Designing a minibinder for a PemK/MazF family toxin

How can a small protein cover a surface that mixes greasy side chains with charged ones and exposed backbone? Burying a hydrophobic group is usually rewarding, but a polar group stripped of water needs a new partner. Here that problem is posed by a PemK/MazF family toxin of a type II toxin-antitoxin system, from the Bacteroidota/Chlorobiota group.

Target sequence: MKKGDIVIVPFPFTDLSSQKRRPACVLLNTKIDVVLAFISTKLYYEPAFSIRLNPSDENGLKRESIIRIDKIVTLDSELVIGKLGEISSNEILELNNKMISCYRLKNYNP

Starting binder: DRALRLLQFLIRQMVDQFKAVVKLWKASGNPDLDAEDLVQIFSRVVQIFLANAEEELEEAEEEELGEDSESEFFDNEEELEEILRRRQ

The predicted pose of the binder on its target:
């Protein structure tokens, strides 16, 4: 599992008694946990916090989507249900640039 | 009280997001963050979270009302399991 992988994870719910599974993009993988950005089909979110994804065989998505880099979570690596696919090299470059700009990182190359 | 539980949930999400961004900063070559760095990260996380607060609340309520955002990504449990089998 590496940065740019699109994975399925449990989505935290307000009452904690139910969970839904959602796609997410891997931002950082450690030995113990994984930092993820959730993926949404609501394309009207702020473009500065979004990477547009077109559905493809490579990414495994069935609808045009966005990576929401403003909704980041850390999960235990064991909670990852499976891998759908991965984003392209151009999308990785866009991700890097927007992460740096959004969070004012000095460098983003995990 | 429902209002208190929702507030606790939102605060937890903000703390989790802050911790995740700190991990990204450390992985990006900043392993020894000082107090000024941490204040900057927290401030940025709060600004982003507040900018999206109405959307976050709307999404949570949609889930409680039984709207299923999973259907936007796959049609049913069987389809999801088949997709995951092919990718493994």
């Amino acid at each position: 599992m590496k940065k740019g992988d699109i994975v399925i994870v449990p989505f935290p719910f307000t009452d904690l008694s139910s969970q839904k599974r959602r796609p997410a993009c891997v931002l950082l993988n450690t030995k113990i946990d994984v930092v993820l950005a959730f993926i949404s089909t609501k394309l009207y979110y702020e473009p500065a916090f979004s990477i547009r994804l077109n559905p493809s065989d490579e990414n495994g998505l069935k609808r045009e989507s966005i990576i929401r880099i403003d909704k980041i979570v850390t999960l235990d690596s064991e909670l990852v249900i499976g891998k759908l696919g991965e984003i392209s090299s151009n999308e990785i470059l866009e991700l890097n640039n927007k992460m740096i700009s959004c969070y004012r990182l000095k460098n983003y190359n995990p | 009280d429902r209002a208190l539980r929702l507030l606790q949930f939102l605060i937890r999400q903000m703390v989790d997001q802050f911790k995740a961004v700190v991990k990204l900063w450390k992985a990006s070559g900043n392993p020894d963050l000082d107090a000024e760095d941490l204040v900057q990260i927290f401030s940025r996380v709060v600004q982003i979270f507040l900018a999206n607060a109405e959307e976050e609340l709307e999404e949570a309520e949609e889930e409680e009302l039984g709207e299923d955002s999973e259907s936007e990504f796959f049609d049913n449990e069987e389809e999801l399991e088949e997709i995951l089998r092919r990718r493994q």

The binder has 88 residues and three helices, and serves as the first lead. Every structure and every gain, loss or tie below is computed, not measured.

In the model, does K23H+L24W+E77Q tighten or loosen the complex? Neither, and the current lead stays. Binder His23 replaces a salt bridge to target Asp33 with a hydrogen bond. Binder Trp24 leaves target Leu28 but reaches Met99 and Leu105, while binder Gln77 gives up the salt bridge to target Arg21. Gains and losses may cancel.

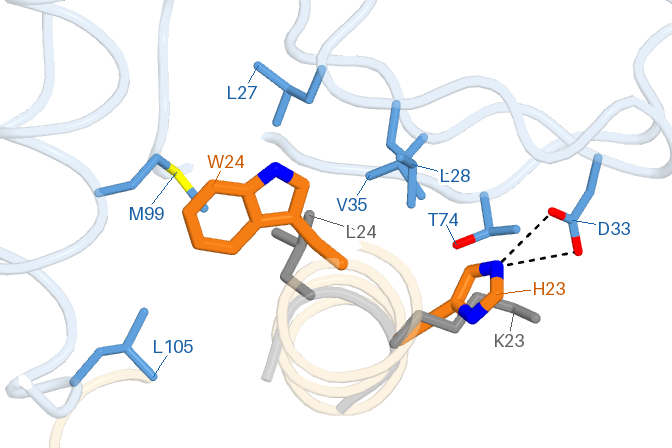
L24W and K23H near target Leu28, Asp33, Met99 and Leu105, with old side chains gray, new ones orange and target residues blue. The close-ups each come from a single predicted structure, whose polar contacts are dashed; the text counts only contacts that most of the models share.

Is S28T+A60R+F73M+L80I a favourable change? It is predicted to be neutral and is not kept. Binder Met73 retains phenylalanine's packing against target Pro23, Ile39 and Thr41, suggesting that a flexible hydrophobic group can serve here. Binder Thr28 adds contact with target Asn107, and binder Arg60 finds no lasting partner.

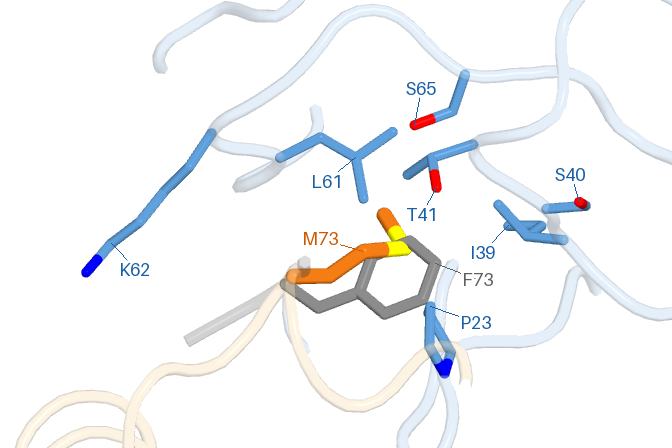
F73M beside target Pro23, Ile39 and Thr41.

Suppose E67V were present: would the binder be poorer? No, it is predicted to be about as good, so the lead stands. This binder loop position hydrogen-bonds to target Lys20 through its backbone, which valine does just as glutamate did.

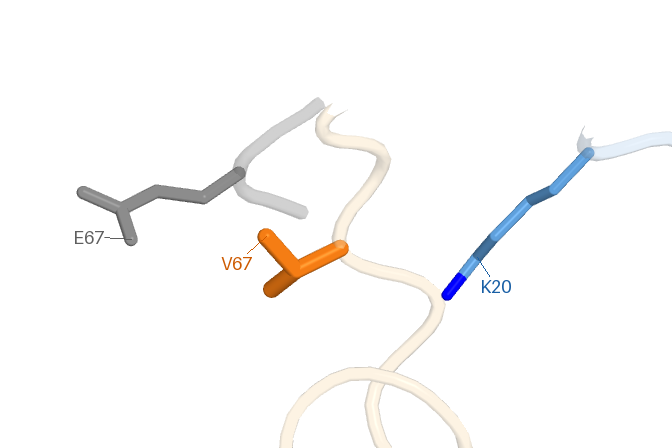
E67V beside target Lys20.

Does E55Y compromise binding? No, predicted binding is intact, though the lead is unchanged. The binder's glutamate rested against target Tyr45. Tyrosine also reaches target Lys42, Tyr44 and Arg68 and hydrogen-bonds to Ser40, yet the broader contact brings no clear benefit.

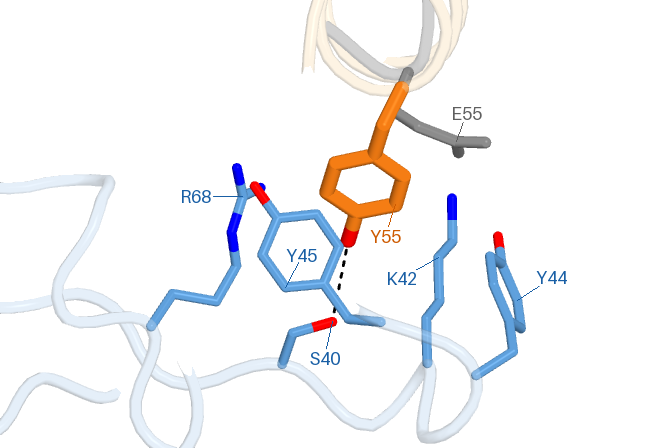
E55Y among target Ser40, Lys42, Tyr44, Tyr45 and Arg68.

Does Q17N tighten or loosen the modelled complex? It tightens it and becomes the current lead. In the binder's first helix, glutamine hydrogen-bonded to the backbone of target Asp70. Asparagine instead bonds to the target's Ile72 backbone and Tyr103. The amide, one carbon shorter, seems better placed for these partners.

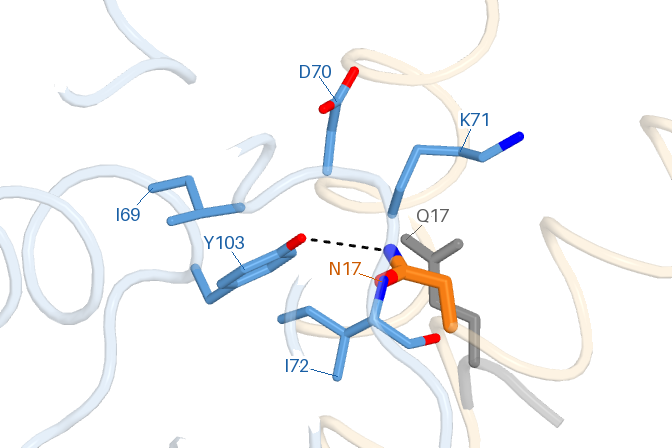
Q17N near target Asp70, Ile72 and Tyr103.

Is E55R+E59D favourable? Yes, by prediction, and both substitutions are carried forward. In the second helix, binder Arg55 still lies against target Tyr44 and Tyr45. Binder Asp59 keeps glutamate's hydrogen bond to target Tyr45, adds one to Tyr44 and touches Lys42. The shorter acid may suit these tyrosines, but neither substitution is tested alone.

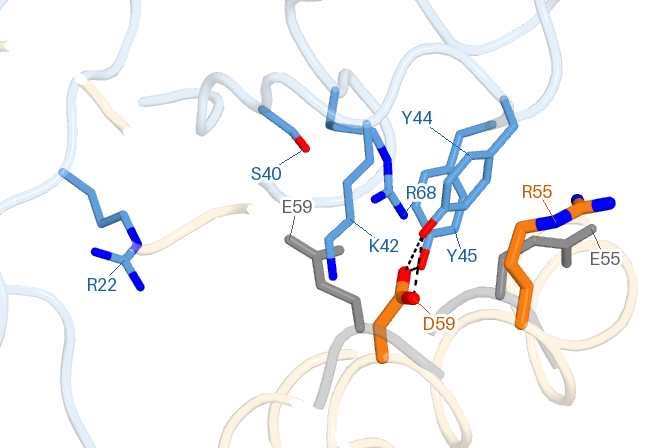
E59D and E55R near target Lys42, Tyr44 and Tyr45.

With D59N+E70F+N76E+E78D, would the binder be poorer? Yes, far poorer in the model, and the step is dropped. Binder Asn59 keeps the tyrosine hydrogen bonds but loses its charge and its contact with target Lys42. Binder Phe70 gains packing on target Arg21, while binder positions 76 and 78 stay unengaged. These contacts hardly explain so large a fall.

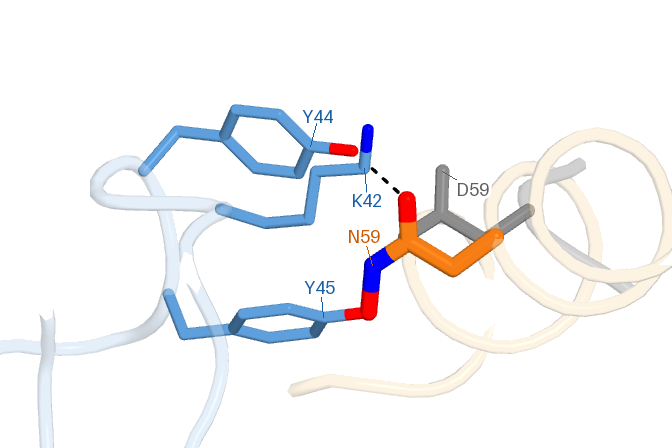
D59N beside target Lys42, Tyr44 and Tyr45.

Does V21A+E56H+E72P+R87N compromise binding? No, it strengthens predicted binding and gives a new lead, with a shifted pose. Binder Pro72 packs against target Thr41 and Leu61 and makes a backbone hydrogen bond with Lys62, where glutamate only grazed Arg63. Binder His56 gives up salt bridges to target Arg68 and Lys71 but hydrogen-bonds to Asp70, replacing a like-charge encounter. Binder Asn87 reaches the target's Lys83 backbone, and binder Ala21 stays against target Tyr103. A stiffer loop and less repulsion could both help.

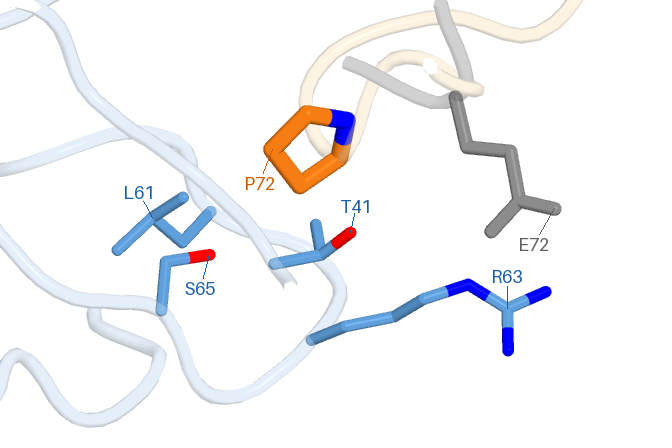
E72P near target Thr41, Leu61 and Arg63, with the old binder laid onto the new pose.

Does K19Q+A20F+F49K+N87V tighten or loosen the complex? It loosens it greatly in the model, leaving no reliable placement, and is discarded. Binder Ala20 sat against target Ile72 and Val73, where phenylalanine may not fit. Valine also lacks the amide with which binder Asn87 could bond to target Lys83. Without a trustworthy structure, these remain guesses.

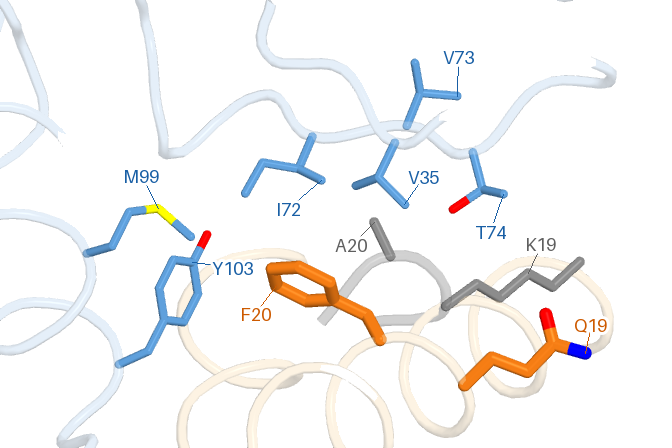
A20F and K19Q near target Ile72, Val73 and Thr74.

Is N17E+I48V+E58D favourable? No, it is predicted to be strongly unfavourable, and the lead stays. The model cannot settle on a complex, so only the old contacts offer clues. Glutamate lacks binder Asn17's hydrogen-bond donor. Valine may underfill binder Ile48's seat among target Phe49, Asp70, Cys102 and Tyr103, and shortening binder Glu58 could strain its salt bridge to target Lys42.

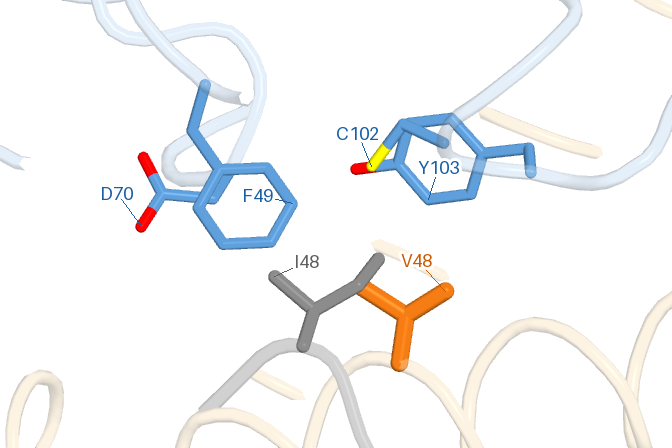
I48V among target Phe49, Asp70, Cys102 and Tyr103.

Suppose the lead carried A21W+R44D+D75E: would it be a poorer binder? Yes, in the prediction, so it is not adopted. Binder Asp44 turns a like-charge approach to target Arg104 into a salt bridge, but loses the hydrogen bond to the Cys102 backbone. Binder Trp21 bonds to the target's Tyr103 backbone while binder Trp25 loses that bond, suggesting crowding. Binder Glu75 loses aspartate's salt bridge to target Lys62.

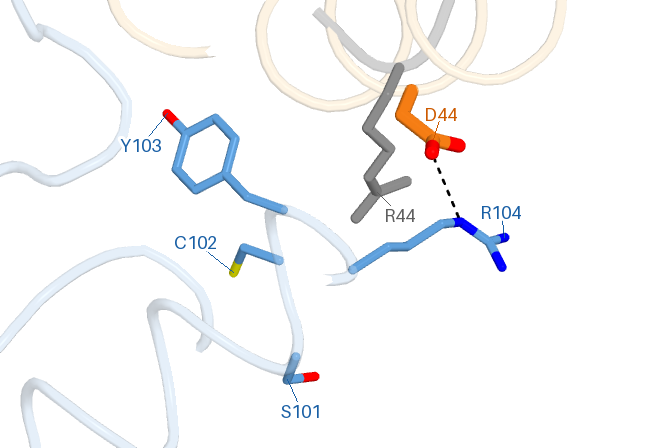
R44D beside target Cys102 and Arg104.

Does W25Y+G66Y+E79Q compromise binding? No, predicted binding holds about level, and the lead remains. Binder Tyr25 preserves tryptophan's hydrogen bond to the target's Tyr103 backbone and its packing on Leu105, so either ring appears suitable. Binder Tyr66 and Gln79 lose bonds to target Lys20 and Lys62, respectively, with no evident net cost.

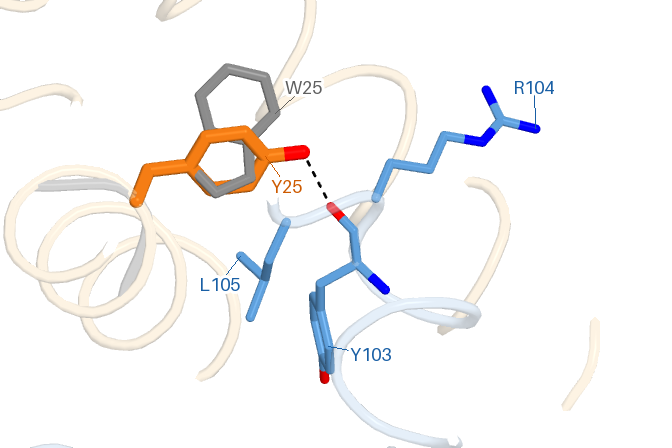
W25Y beside target Tyr103 and Leu105.

Does L24I+R44Y tighten or loosen the modelled complex? It loosens it and is set aside. Binder Ile24 trades target Val35 and Met99 for Leu27 and Tyr108, and nearby contacts with target Ile72 and Val73 disappear. Branching near the backbone may reseat the helix. Binder Tyr44 hydrogen-bonds to target Arg104 but, like aspartate, forfeits the bond to Cys102.

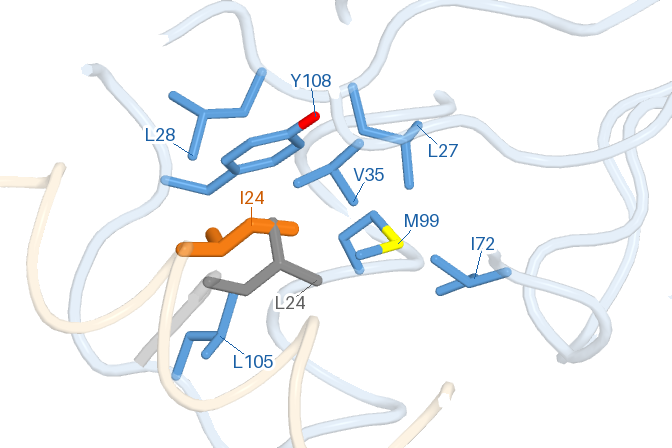
L24I among target Leu27, Val35, Met99 and Tyr108.

Is K23S+H56Y favourable? No, the model finds it unfavourable, and the lead is retained. Binder Ser23 abandons lysine's contacts with target Asp33, Val35 and Thr74, merely brushing Leu28. Binder Tyr56 hydrogen-bonds to the backbone of target Asp70 instead of its side chain. The first helix also loses packing on target Ile72 and Val73, which may contribute.

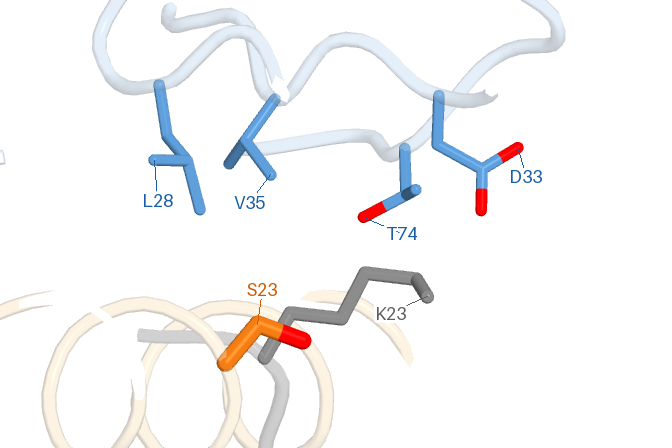
K23S near target Leu28, Asp33, Val35 and Thr74.

Would A20M+R55D make the binder poorer? Yes, much poorer by computation, and it is not kept. Binder Met20 reaches target Val35 and Thr74 but leaves Val73, and binder Lys23 loses its packing, again suggesting little room at position 20. Binder Asp55 moves from target Tyr44 to Tyr45 and the Glu46 backbone. Either substitution could be responsible.

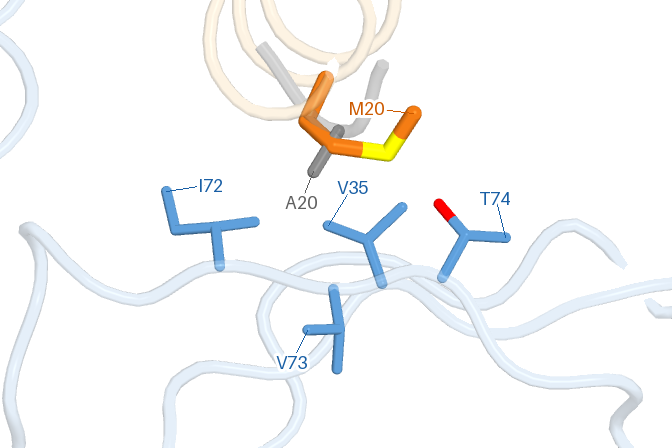
A20M among target Val35, Ile72, Val73 and Thr74.

Does K23D+S69G+E81Q compromise binding? No, it improves predicted binding, and all three are carried forward. Binder Asp23 exchanges lysine's packing and its salt bridge to target Asp33 for a hydrogen bond to Thr74, so that bridge appears dispensable. Binder Gly69 and Gln81 make no lasting contact, although glycine may free the loop, where binder Glu70 gains a backbone bond to target Arg63.

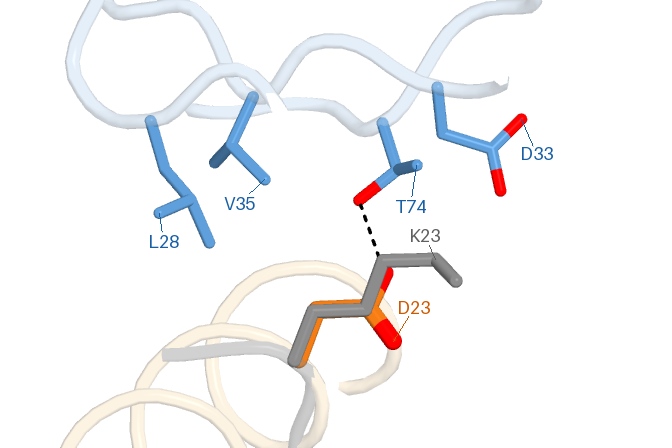
K23D near target Asp33, Val35 and Thr74.

Does D16L+L24I+N30W+E63D tighten or loosen the complex? The model says it loosens it, so the lead stays. Binder Leu16 adds packing on target Phe11, binder Trp30 rests on target Lys106, and binder Asp63 keeps the salt bridge to target Arg22. However, binder Ile24 leaves target Leu28, and binder Glu58 loses its bridge to target Lys42. L24I has now accompanied two setbacks, though never alone.

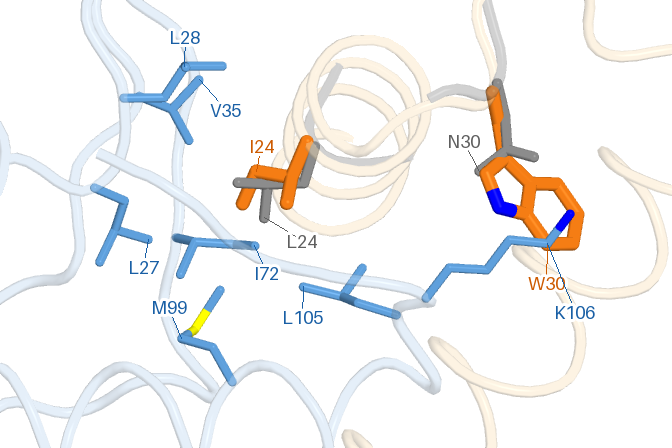
L24I and N30W near target Leu28, Val35, Leu105 and Lys106.

The best design overall carries Q17N+V21A+K23D+E55R+E56H+E59D+S69G+E72P+E81Q+R87N. It is predicted to bind far better than the start, with a confidently modelled interface.

Final binder: DRALRLLQFLIRQMVDNFKAAVDLWKASGNPDLDAEDLVQIFSRVVQIFLANAERHLEDAEEEELGEDGESPFFDNEEELQEILRRNQ

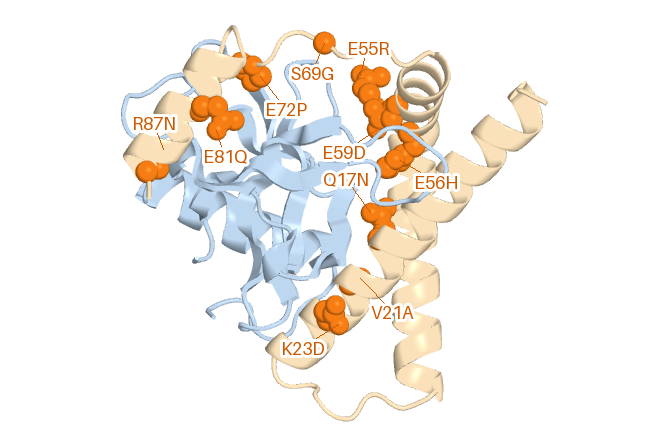
The final complex, with the target pale blue, the binder pale orange and side chains that differ from the start as orange spheres.

What does this target want? In the binder's first helix, the predictions favour a short amide at 17 for the target backbone around Ile72, the only gain traced to a single substitution. Less certainly, they favour alanines at 20 and 21, aspartate at 23, leucine at 24 against target Leu28 and Val35, and a hydrogen-bonding aromatic at 25.

In the second helix, they favour keeping binder Arg44 on the target's Cys102 backbone and binder Ile48 against target Phe49 and Tyr103. Binder Arg55 lies on target Tyr44, binder His56 pairs with target Asp70, and acids at binder 58, 59 and 62 meet target Lys42, Arg68 and Lys71. In the loop, they favour proline at 72 and a hydrophobic residue at 73 against target Pro23 and Ile39.

The predictions caution against bulk at binder 20 and 21, isoleucine at 24 and giving up Arg44's bond to the target backbone, although each came with other substitutions. An extra contact or salt bridge is no assurance of a better modelled complex.